Reviewing a nanobody against archaeal diphthine synthase

The surface this nanobody covers on archaeal diphthine synthase is built mostly from loops, with some helix and a little strand. It mixes hydrophobic side chains with acidic ones and arginines. Nothing here is measured in a lab: the structures and outcomes are all computed predictions.

Target sequence: MLTFIGLGLYDQKDISVKGLEAIREADVVYAEFYTSRLMGATLEDMQELYGKPVKVLMREDVEQHPKDTVLSDAVDKKVVFLTGGDAMVATTHVDLRLRAKKMGIETRLIHGASIQSAVCGLTGLQNYRFGKSATIAFPYKDIISETPYDTILMNKKNGLHTLLFLDIDREKGYMTVNRGIELLLKVEERRKEGAVAGALCVGIARAGSPSPCVRAGRIEELQAFDFGGPLHIMVMPADLHFLEEEALQDLAGLKLG

Starting binder: QVQLQESGGGLVQAGGSLRLSCAASGRTDSIGNMGWFRKAPGKEREFVAAIDLFAGTTYYADSVKGRFAFSRDNAKNTVYLQMNSLKPEDTAVYYCVAAVWLGKISFKESNFQYWGQGTQVTVSS

Backbone model:
């Protein structure tokens, strides 16, 4: 049996009671940390809570050779597979689940909180008013990807907000809201289509932690704002519904001038 | 799995310097922290230094602060510990360590899943 368990947003306490119960009943506990990271937990914190050792898998173990570990064990044992956030959101893990079912392995899915839903709760922006998301990447050989700018432009034309993930790189670290704004404004200088210049922007840091930061304002004003420590994420809203505007004022410090 | 290989240990006079190296090989993409512990005769293992590989932040035990400096070469998956102003009390086996990436920094030895074999540093008076 193979049970997929989402770990939620921030630390080991974000696991559901159902998830914790399944871990405690498991014969083998696997986790992967290449799709997401729990900024508030160490592996020791997780193992202490679970009362079980956790075996860490790499992308190749899960995507190329799952029969060597997860799938072989799951044929005759209770196996759990841990993923940050919600296990099937923004991952390739549906493929692993389908492969397990083709082998006659019973599968279960135990959900965790996703950053996609957490952004809605933190800002008051309505989930159905979000369009396609994009990732702002660190420049490659001084080339800035224009895909995030194009996505914002397209969503705004359709009255939709844009969720923007911020890159993580082993050399350059965690991209800040400030750096993401800088890159968007550089693309705006070249394109001059008005997607981001003077626009409303929302920055979010440390979602799910005891000390999250949520700040809304004009994009140029937020460029100088100190969001503090990682992880950061951004939203570029479209025209606001009146309740969304009120929420950004009360929850994110938006000041209407 | 991850393998850690230390080098650069040896004998040095008090006041001298050594540079330890630790090369990581294998499945290094899950490693978020690297560091050094040491074991002196008659003492427990103790934390010496660590680095958050993504943030670049370095951390030091009070006993070595200002004398030891951590650096890295990401292209070679190698970290370095520059040890200056060495004292006889720094005599120990130095172990390179690595922790699985979860984002939170911890200096307890139980948070480090991978350990090198150790390299001897001897500081003579």
């Amino acid at each position: 049996m193979l049970t997929f368990i989402g770990l939620g947003l921030y630390d080991q306490k974000d696991i559901s009671v159902k998830g914790l119960e399944a871990i405690r009943e498991a014969d083998v506990v696997y986790a992967e940390f290449y799709t997401s990271r729990l900024m508030g937990a160490t592996l020791e914190d997780m193992q202490e809570l679970y009362g079980k050792p956790v075996k860490v898998l790499m992308r190749e173990d899960v995507e190329q050779h799952p029969k060597d570990t997860v799938l072989s064990d799951a044929v005759d044992k209770k196996v759990v597979f841990l993923t940050g956030g919600d296990a099937m959101v923004a991952t390739t893990h549906v493929d692993l689940r389908l492969r397990a079912k083709k082998m006659g392995i019973e599968t279960r899915l135990i959900h965790g909180a996703s950053i996609q839903s957490a952004v809605c709760g933190l800002t008051g922006l309505q989930n159905y008013r979000f369009g396609k998301s994009a990732t702002i990447a660190f420049p490659y050989k001084d080339i800035i990807s224009e895909t995030p700018y194009d996505t914002i432009l397209m969503n705004k034309k359709n009255g939709l907000h844009t969720l923007l993930f911020l890159d993580i790189d082993r050399e350059k670290g965690y991209m800040t809201v400030n750096r993401g704004i800088e890159l968007l404004l550089k693309v705006e200088e070249r394109r001059k289509e008005g997607a981001v210049a003077g626009a409303l922007c929302v920055g979010i840091a440390r979602a799910g932690s005891p000390s999250p930061c949520v700040r809304a304002g004009r994009i140029e004003e937020l460029q100088a704002f100190d969001f503090g420590g990682p992880l950061h994420i951004m939203v570029m809203p479209a025209d606001l519904h009146f309740l969304e505007e009120e929420a950004l004022q009360d929850l994110a410090g938006l000041k209407l001038g | 799995q991850v393998q850690l290989q230390e080098s650069g240990g040896g004998l040095v006079q008090a006041g001298g310097s050594l540079r330890l190296s630790c090369a990581a090989s294998g499945r290094t993409d899950s490693i978020g922290n690297m560091g050094w512990f040491r074991k002196a005769p008659g003492k427990e293992r103790e934390f010496v230094a660590a680095i958050d590989l993504f943030a670049g932040t370095t951390y030091y035990a009070d006993s070595v602060k200002g004398r030891f400096a951590f650096s890295r070469d990401n292209a070679k998956n190698t970290v370095y510990l520059q040890m200056n102003s060495l004292k006889p009390e720094d005599t120990a086996v130095y172990y390179c360590v690595a922790a699985v990436w979860l984002g939170k920094i911890s200096f307890k030895e139980s948070n480090f899943q991978y350990w090198g074999q150790g390299t001897q540093v001897t500081v003579s008076s």

Positions are numbered sequentially along each chain, not by an antibody scheme. At the start, the binder's CDR3 lies across target F33, R37, G40 through D45 and V56. CDR2 meets the target loop from I168 to Y174, and CDR1 reaches target M58 and R170. Every mutation is in the binder, and each variant is made from the best design so far and compared with it.

Changing K to V at position 104, in CDR3, produces much looser predicted binding. The lysine lies along target G40, A41 and T42 and forms a salt bridge with D45. Valine has neither its reach nor its charge, and the variant cannot be placed reliably on the target.

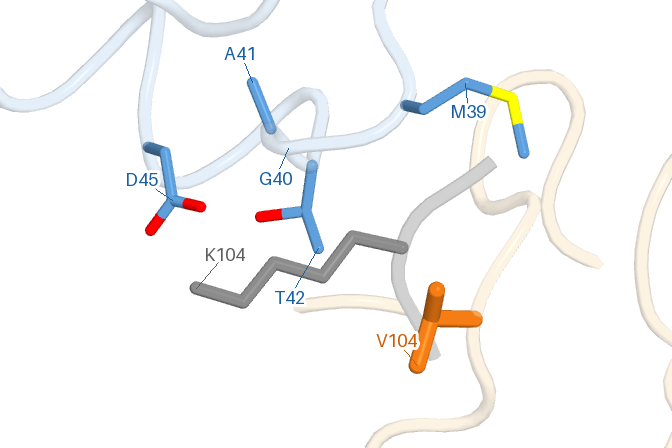
K to V at 104, overlaid on the earlier pose near target G40 through T42 and D45, with the old side chain gray, the new one orange and target residues blue. In every panel, a dashed line is a polar contact in that particular model; the text follows the consensus of the predictions, so the two can differ.

The model suggests that R to K at position 27, L to I at 102 and S to L at 106 leave affinity far lower. In CDR3, L102 rests against target F33, T42 and L43, and S106 against T42, while R27 in CDR1 has no regular partner. Altered branching at 102 or bulk at 106 may spoil the fit, but no dependable pose emerges to show it.

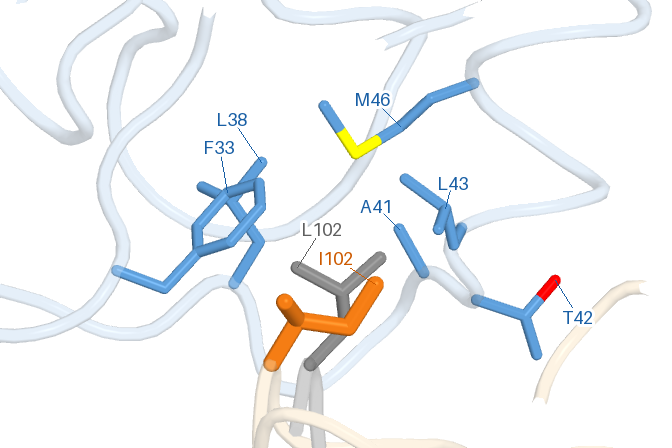
L to I at 102, among target F33, T42, L43 and M46.

With V to S at position 100, K to G at 104 and N to Y at 111, the binder is expected to bind much more weakly. These CDR3 mutations remove the valine that meets target V56, strip away the lysine, and put a large ring where asparagine grazes target T42 through E44. The placement becomes uncertain, and any of them could be responsible.

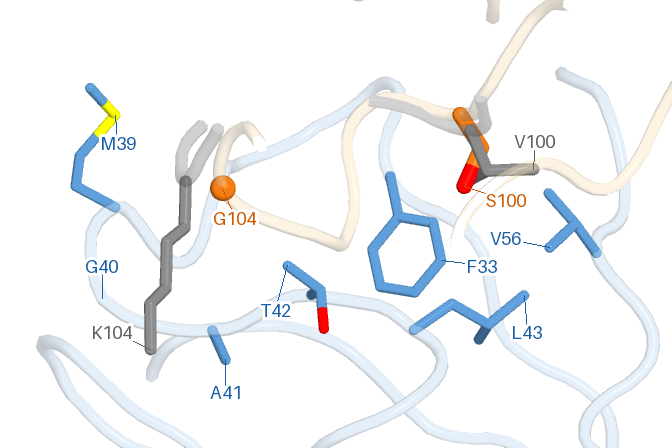
K to G at 104 and V to S at 100, overlaid on the earlier pose near target G40 through T42 and V56.

Combining G to N at position 32, K to G at 104 and N to Y at 111 produces far looser predicted binding. G32, in CDR1, has no consistent target contact. The complex is again unresolved even with V100 intact, which casts suspicion on the mutations at 104 and 111 without separating them.

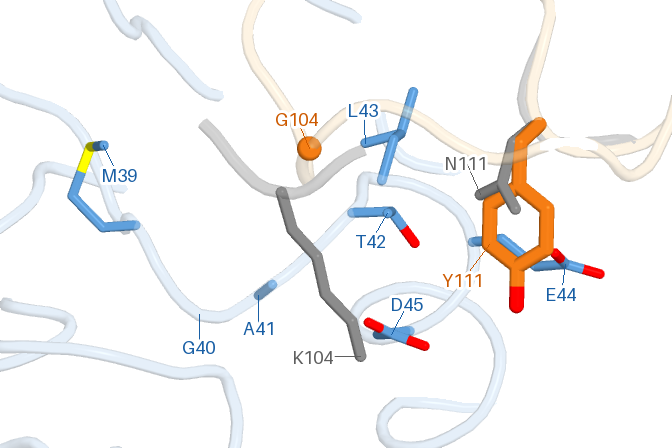
K to G at 104 and N to Y at 111, overlaid on the earlier pose near target M39 through D45.

The model suggests that R to S at position 27, I to E at 31 and L to W at 53 leave affinity about where it was. In CDR1, S27 now touches target M58, and E31 leans on target R170 in place of a backbone hydrogen bond. In CDR2, W53 turns a glancing contact with R170 into packing and a hydrogen bond to its backbone. Binder D29 also gains a salt bridge with target R59, and binder N111 a hydrogen bond to target E44's backbone. The added contacts bring no net gain, and the starting design stays.

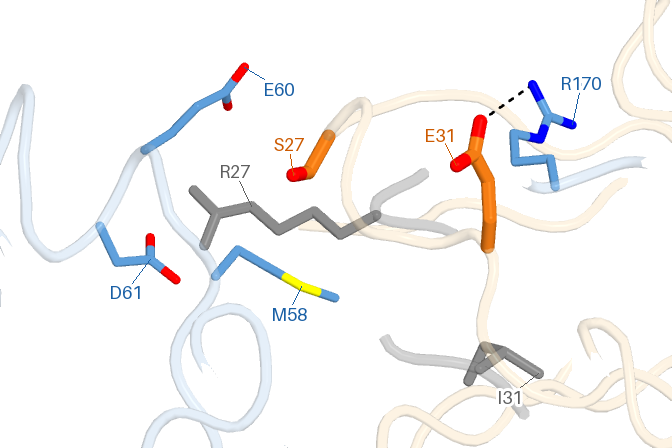
R to S at 27 and I to E at 31, near target M58, E60, D61 and R170.

A variant with D to Y at position 29, S to R at 30 and L to S at 102 is predicted to bind far more weakly. Beforehand, binder D29 sits near the like charge of target E60, and S30 touches target M58. No trustworthy pose results. A small polar serine at 102 plausibly leaves target F33 and L43 uncovered, though the larger CDR1 side chains may also interfere.

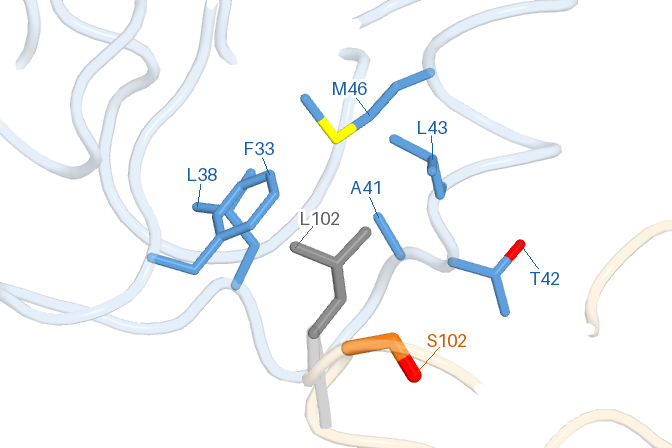
L to S at 102, overlaid on the earlier pose near target F33, L43 and M46.

Changing N to D at position 111 produces tighter predicted binding. Where asparagine only brushes the surface, aspartate settles against target T42 and hydrogen bonds to it, despite the nearby negative charge of target D45. Binder L102 and K104 also gain backbone hydrogen bonds with the backbones of target L38 and M39. A carboxylate is a good acceptor for a threonine, and this contact may help seat the whole of CDR3. D111 is carried forward.

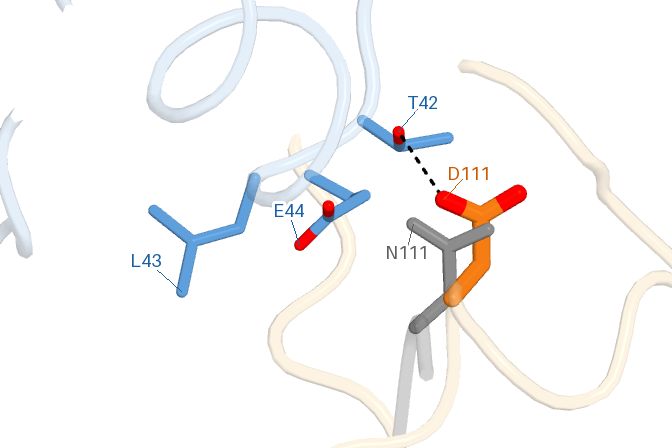
N to D at 111, beside target T42, L43 and E44.

The model suggests that L to F at position 53, F to W at 54 and W to Q at 101 leave affinity essentially unchanged. F53 rests on target R170, and W54 covers the same target residues as phenylalanine, including R37 and Y174. Q101 trades packing on Y174 for a backbone hydrogen bond to R37. CDR3 also loses contacts with target F33, L38 and M39, so gains and losses may cancel. These mutations are not kept.

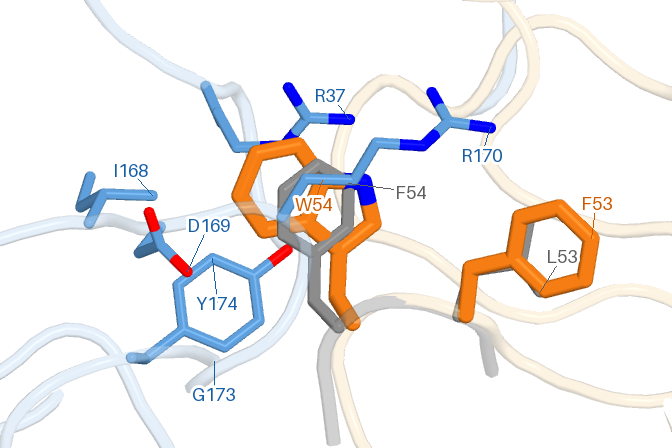
F to W at 54 and L to F at 53, near target R37, R170 and Y174.

With V to N at position 100, D to S at 111 and Q to A at 113, the binder is expected to bind much more weakly. Asparagine brings a polar group to where valine meets the hydrophobic target F33, L43 and V56. Serine replaces the carboxylate bonded to target T42, and alanine shortens a side chain resting on L43. The pose is unreliable, and the blame cannot be divided.

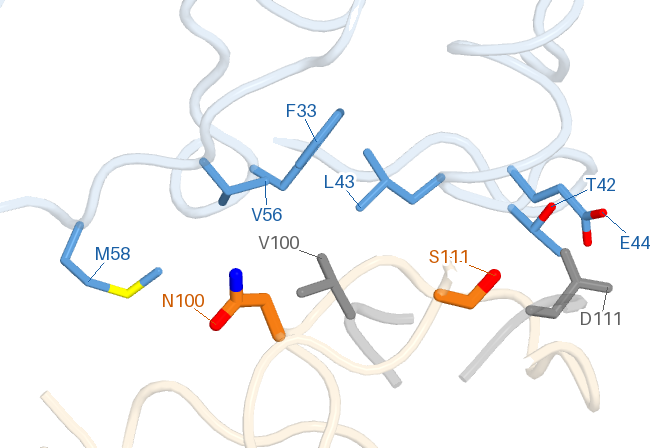
V to N at 100 and D to S at 111, near target F33, T42, L43 and V56.

Together, W to F at position 101, L to P at 102 and I to V at 105 produce tighter predicted binding. F101 only skims target Y174, which binder A55 now meets, and position 105 stays clear of the target. P102 nestles among target F33, T42, L43 and M46 and keeps the backbone hydrogen bond with L38. Proline may stiffen the loop in a suitable shape, though its contribution is not isolated. Binder K104 shifts its backbone bond from target M39 to A41 and loses its salt bridge with D45, so that charge pair appears dispensable here. All three mutations are kept.

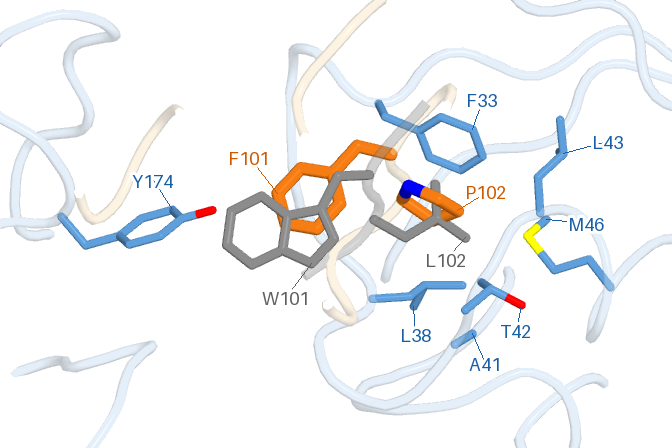
L to P at 102 and W to F at 101, near target F33, L38, M46 and Y174.

The model suggests that S to G at position 30, N to Q at 33 and F to W at 54 leave affinity higher than before. G30 draws back from target M58, and binder position 33 makes no lasting contact either way. W54 keeps target R37, whose flat charged group can suit an aromatic ring, but gives up I168, R170 and Y174. Binder T28 loses its backbone hydrogen bond to R170. The contacts do not explain the gain, and W54 has already appeared in a neutral variant. This becomes the best design so far.

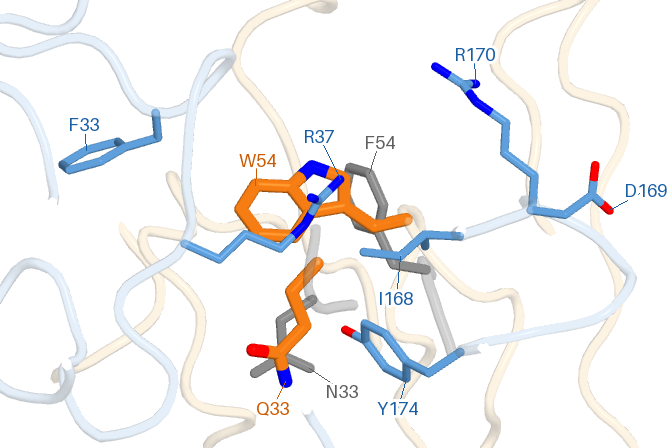
F to W at 54 and N to Q at 33, with target R37, R170 and Y174.

With F to K at position 107, the binder is predicted to bind about as strongly as before. Neither side chain engages the target, which probably explains why so different a residue is tolerated in CDR3. F107 stays.

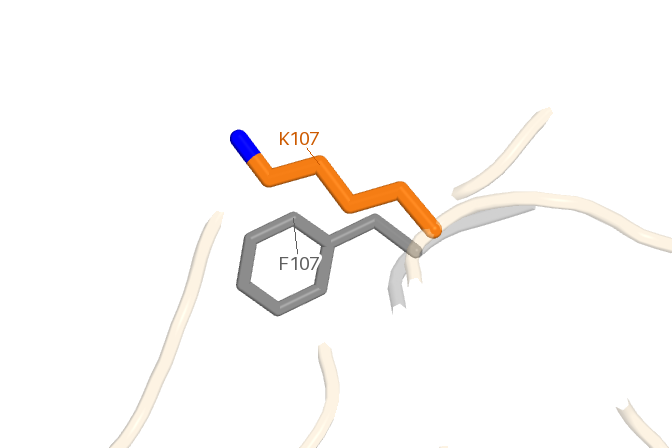
F to K at 107, with no target residue close enough to draw.

Changing G to A at position 30, G to F at 103 and D to T at 111 produces much looser predicted binding. A30 regains target M58, but F103 makes only faint contacts and T111 loses the hydrogen bond to target T42. The backbone bonds from binder P102 and G103 to target L38 both disappear. Glycine may be what lets the loop approach so closely, although the loss of D111 could matter as much.

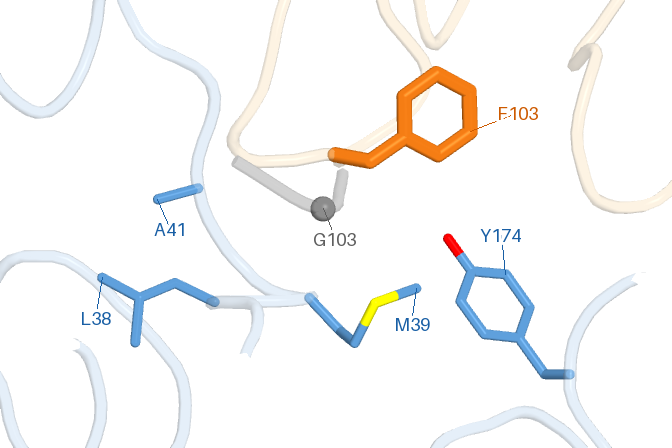
G to F at 103, near target L38, M39, A41 and Y174.

The model suggests that W to F at position 54, K to G at 104 and D to Y at 111 leave affinity far lower, with no credible pose. Phenylalanine at 54 is compatible with the earlier complexes. The likelier causes are the loss of lysine's packing along target G40 through T42 and of aspartate's bond to T42.

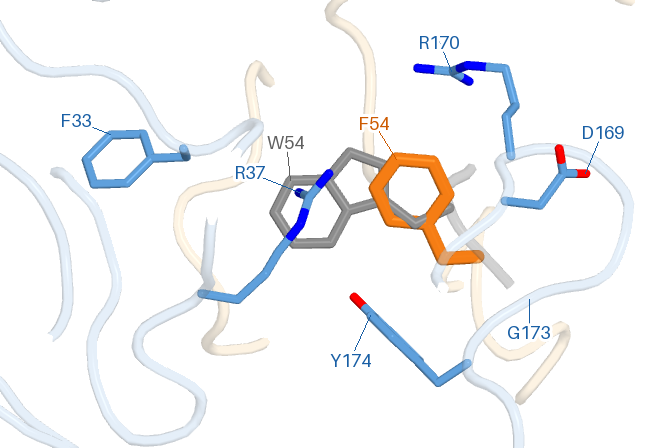
W to F at 54, near target R37, R170 and Y174.

With P to R at position 102, the binder is expected to bind far more weakly and has no settled placement. Proline fills a largely hydrophobic patch formed by target F33, A41, T42, L43 and M46. Arginine is probably too long and too charged for it.

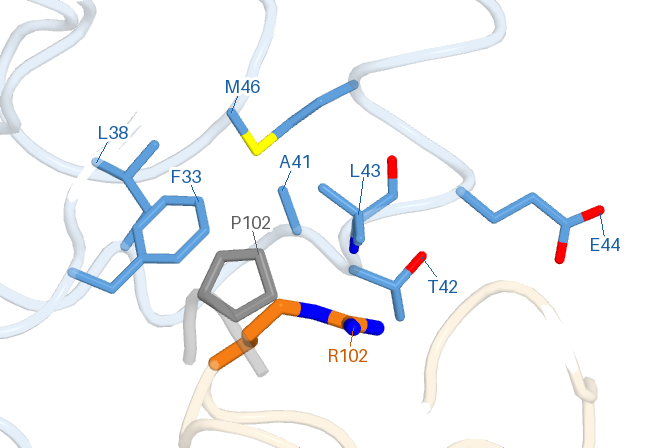
P to R at 102, among target F33, T42, L43 and M46.

The best design overall carries S to G at 30, N to Q at 33, F to W at 54, W to F at 101, L to P at 102, I to V at 105 and N to D at 111. It is predicted to bind far better than the start, with moderate confidence in the modelled interface.

Final binder: QVQLQESGGGLVQAGGSLRLSCAASGRTDGIGQMGWFRKAPGKEREFVAAIDLWAGTTYYADSVKGRFAFSRDNAKNTVYLQMNSLKPEDTAVYYCVAAVFPGKVSFKESDFQYWGQGTQVTVSS

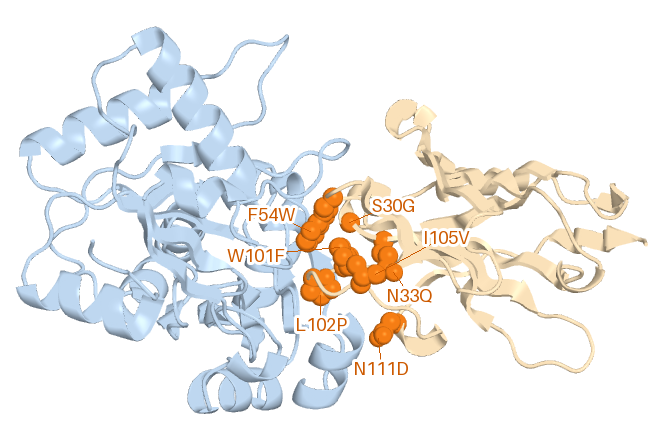
The final complex, with the target pale blue, the binder pale orange and side chains that differ from the start as orange spheres.

The predictions favor a CDR3 fitted closely to target L38 through M46. That means a small hydrophobic V100 against target F33, L43 and V56, a compact nonpolar P102, and G103 joining it in backbone bonds to L38. They also favor keeping K104 along target G40 through T42, apparently more for its shape than its salt bridge, and placing aspartate at 111 to hydrogen bond with T42. Around this core, an aromatic at binder position 54 meets target R37, and binder Q113 meets target L43. Binder R27 pairs with target D61, and framework R72 bonds to target R170's backbone.

The predictions argue most directly against valine at 104 and arginine at 102, each tested alone. Grouped mutations also caution against polar residues at 100, isoleucine or serine at 102, bulk at 103, glycine at 104, and serine, threonine or tyrosine at 111. Position 107 tolerates lysine, and extra contacts around target R170 bring no evident predicted benefit.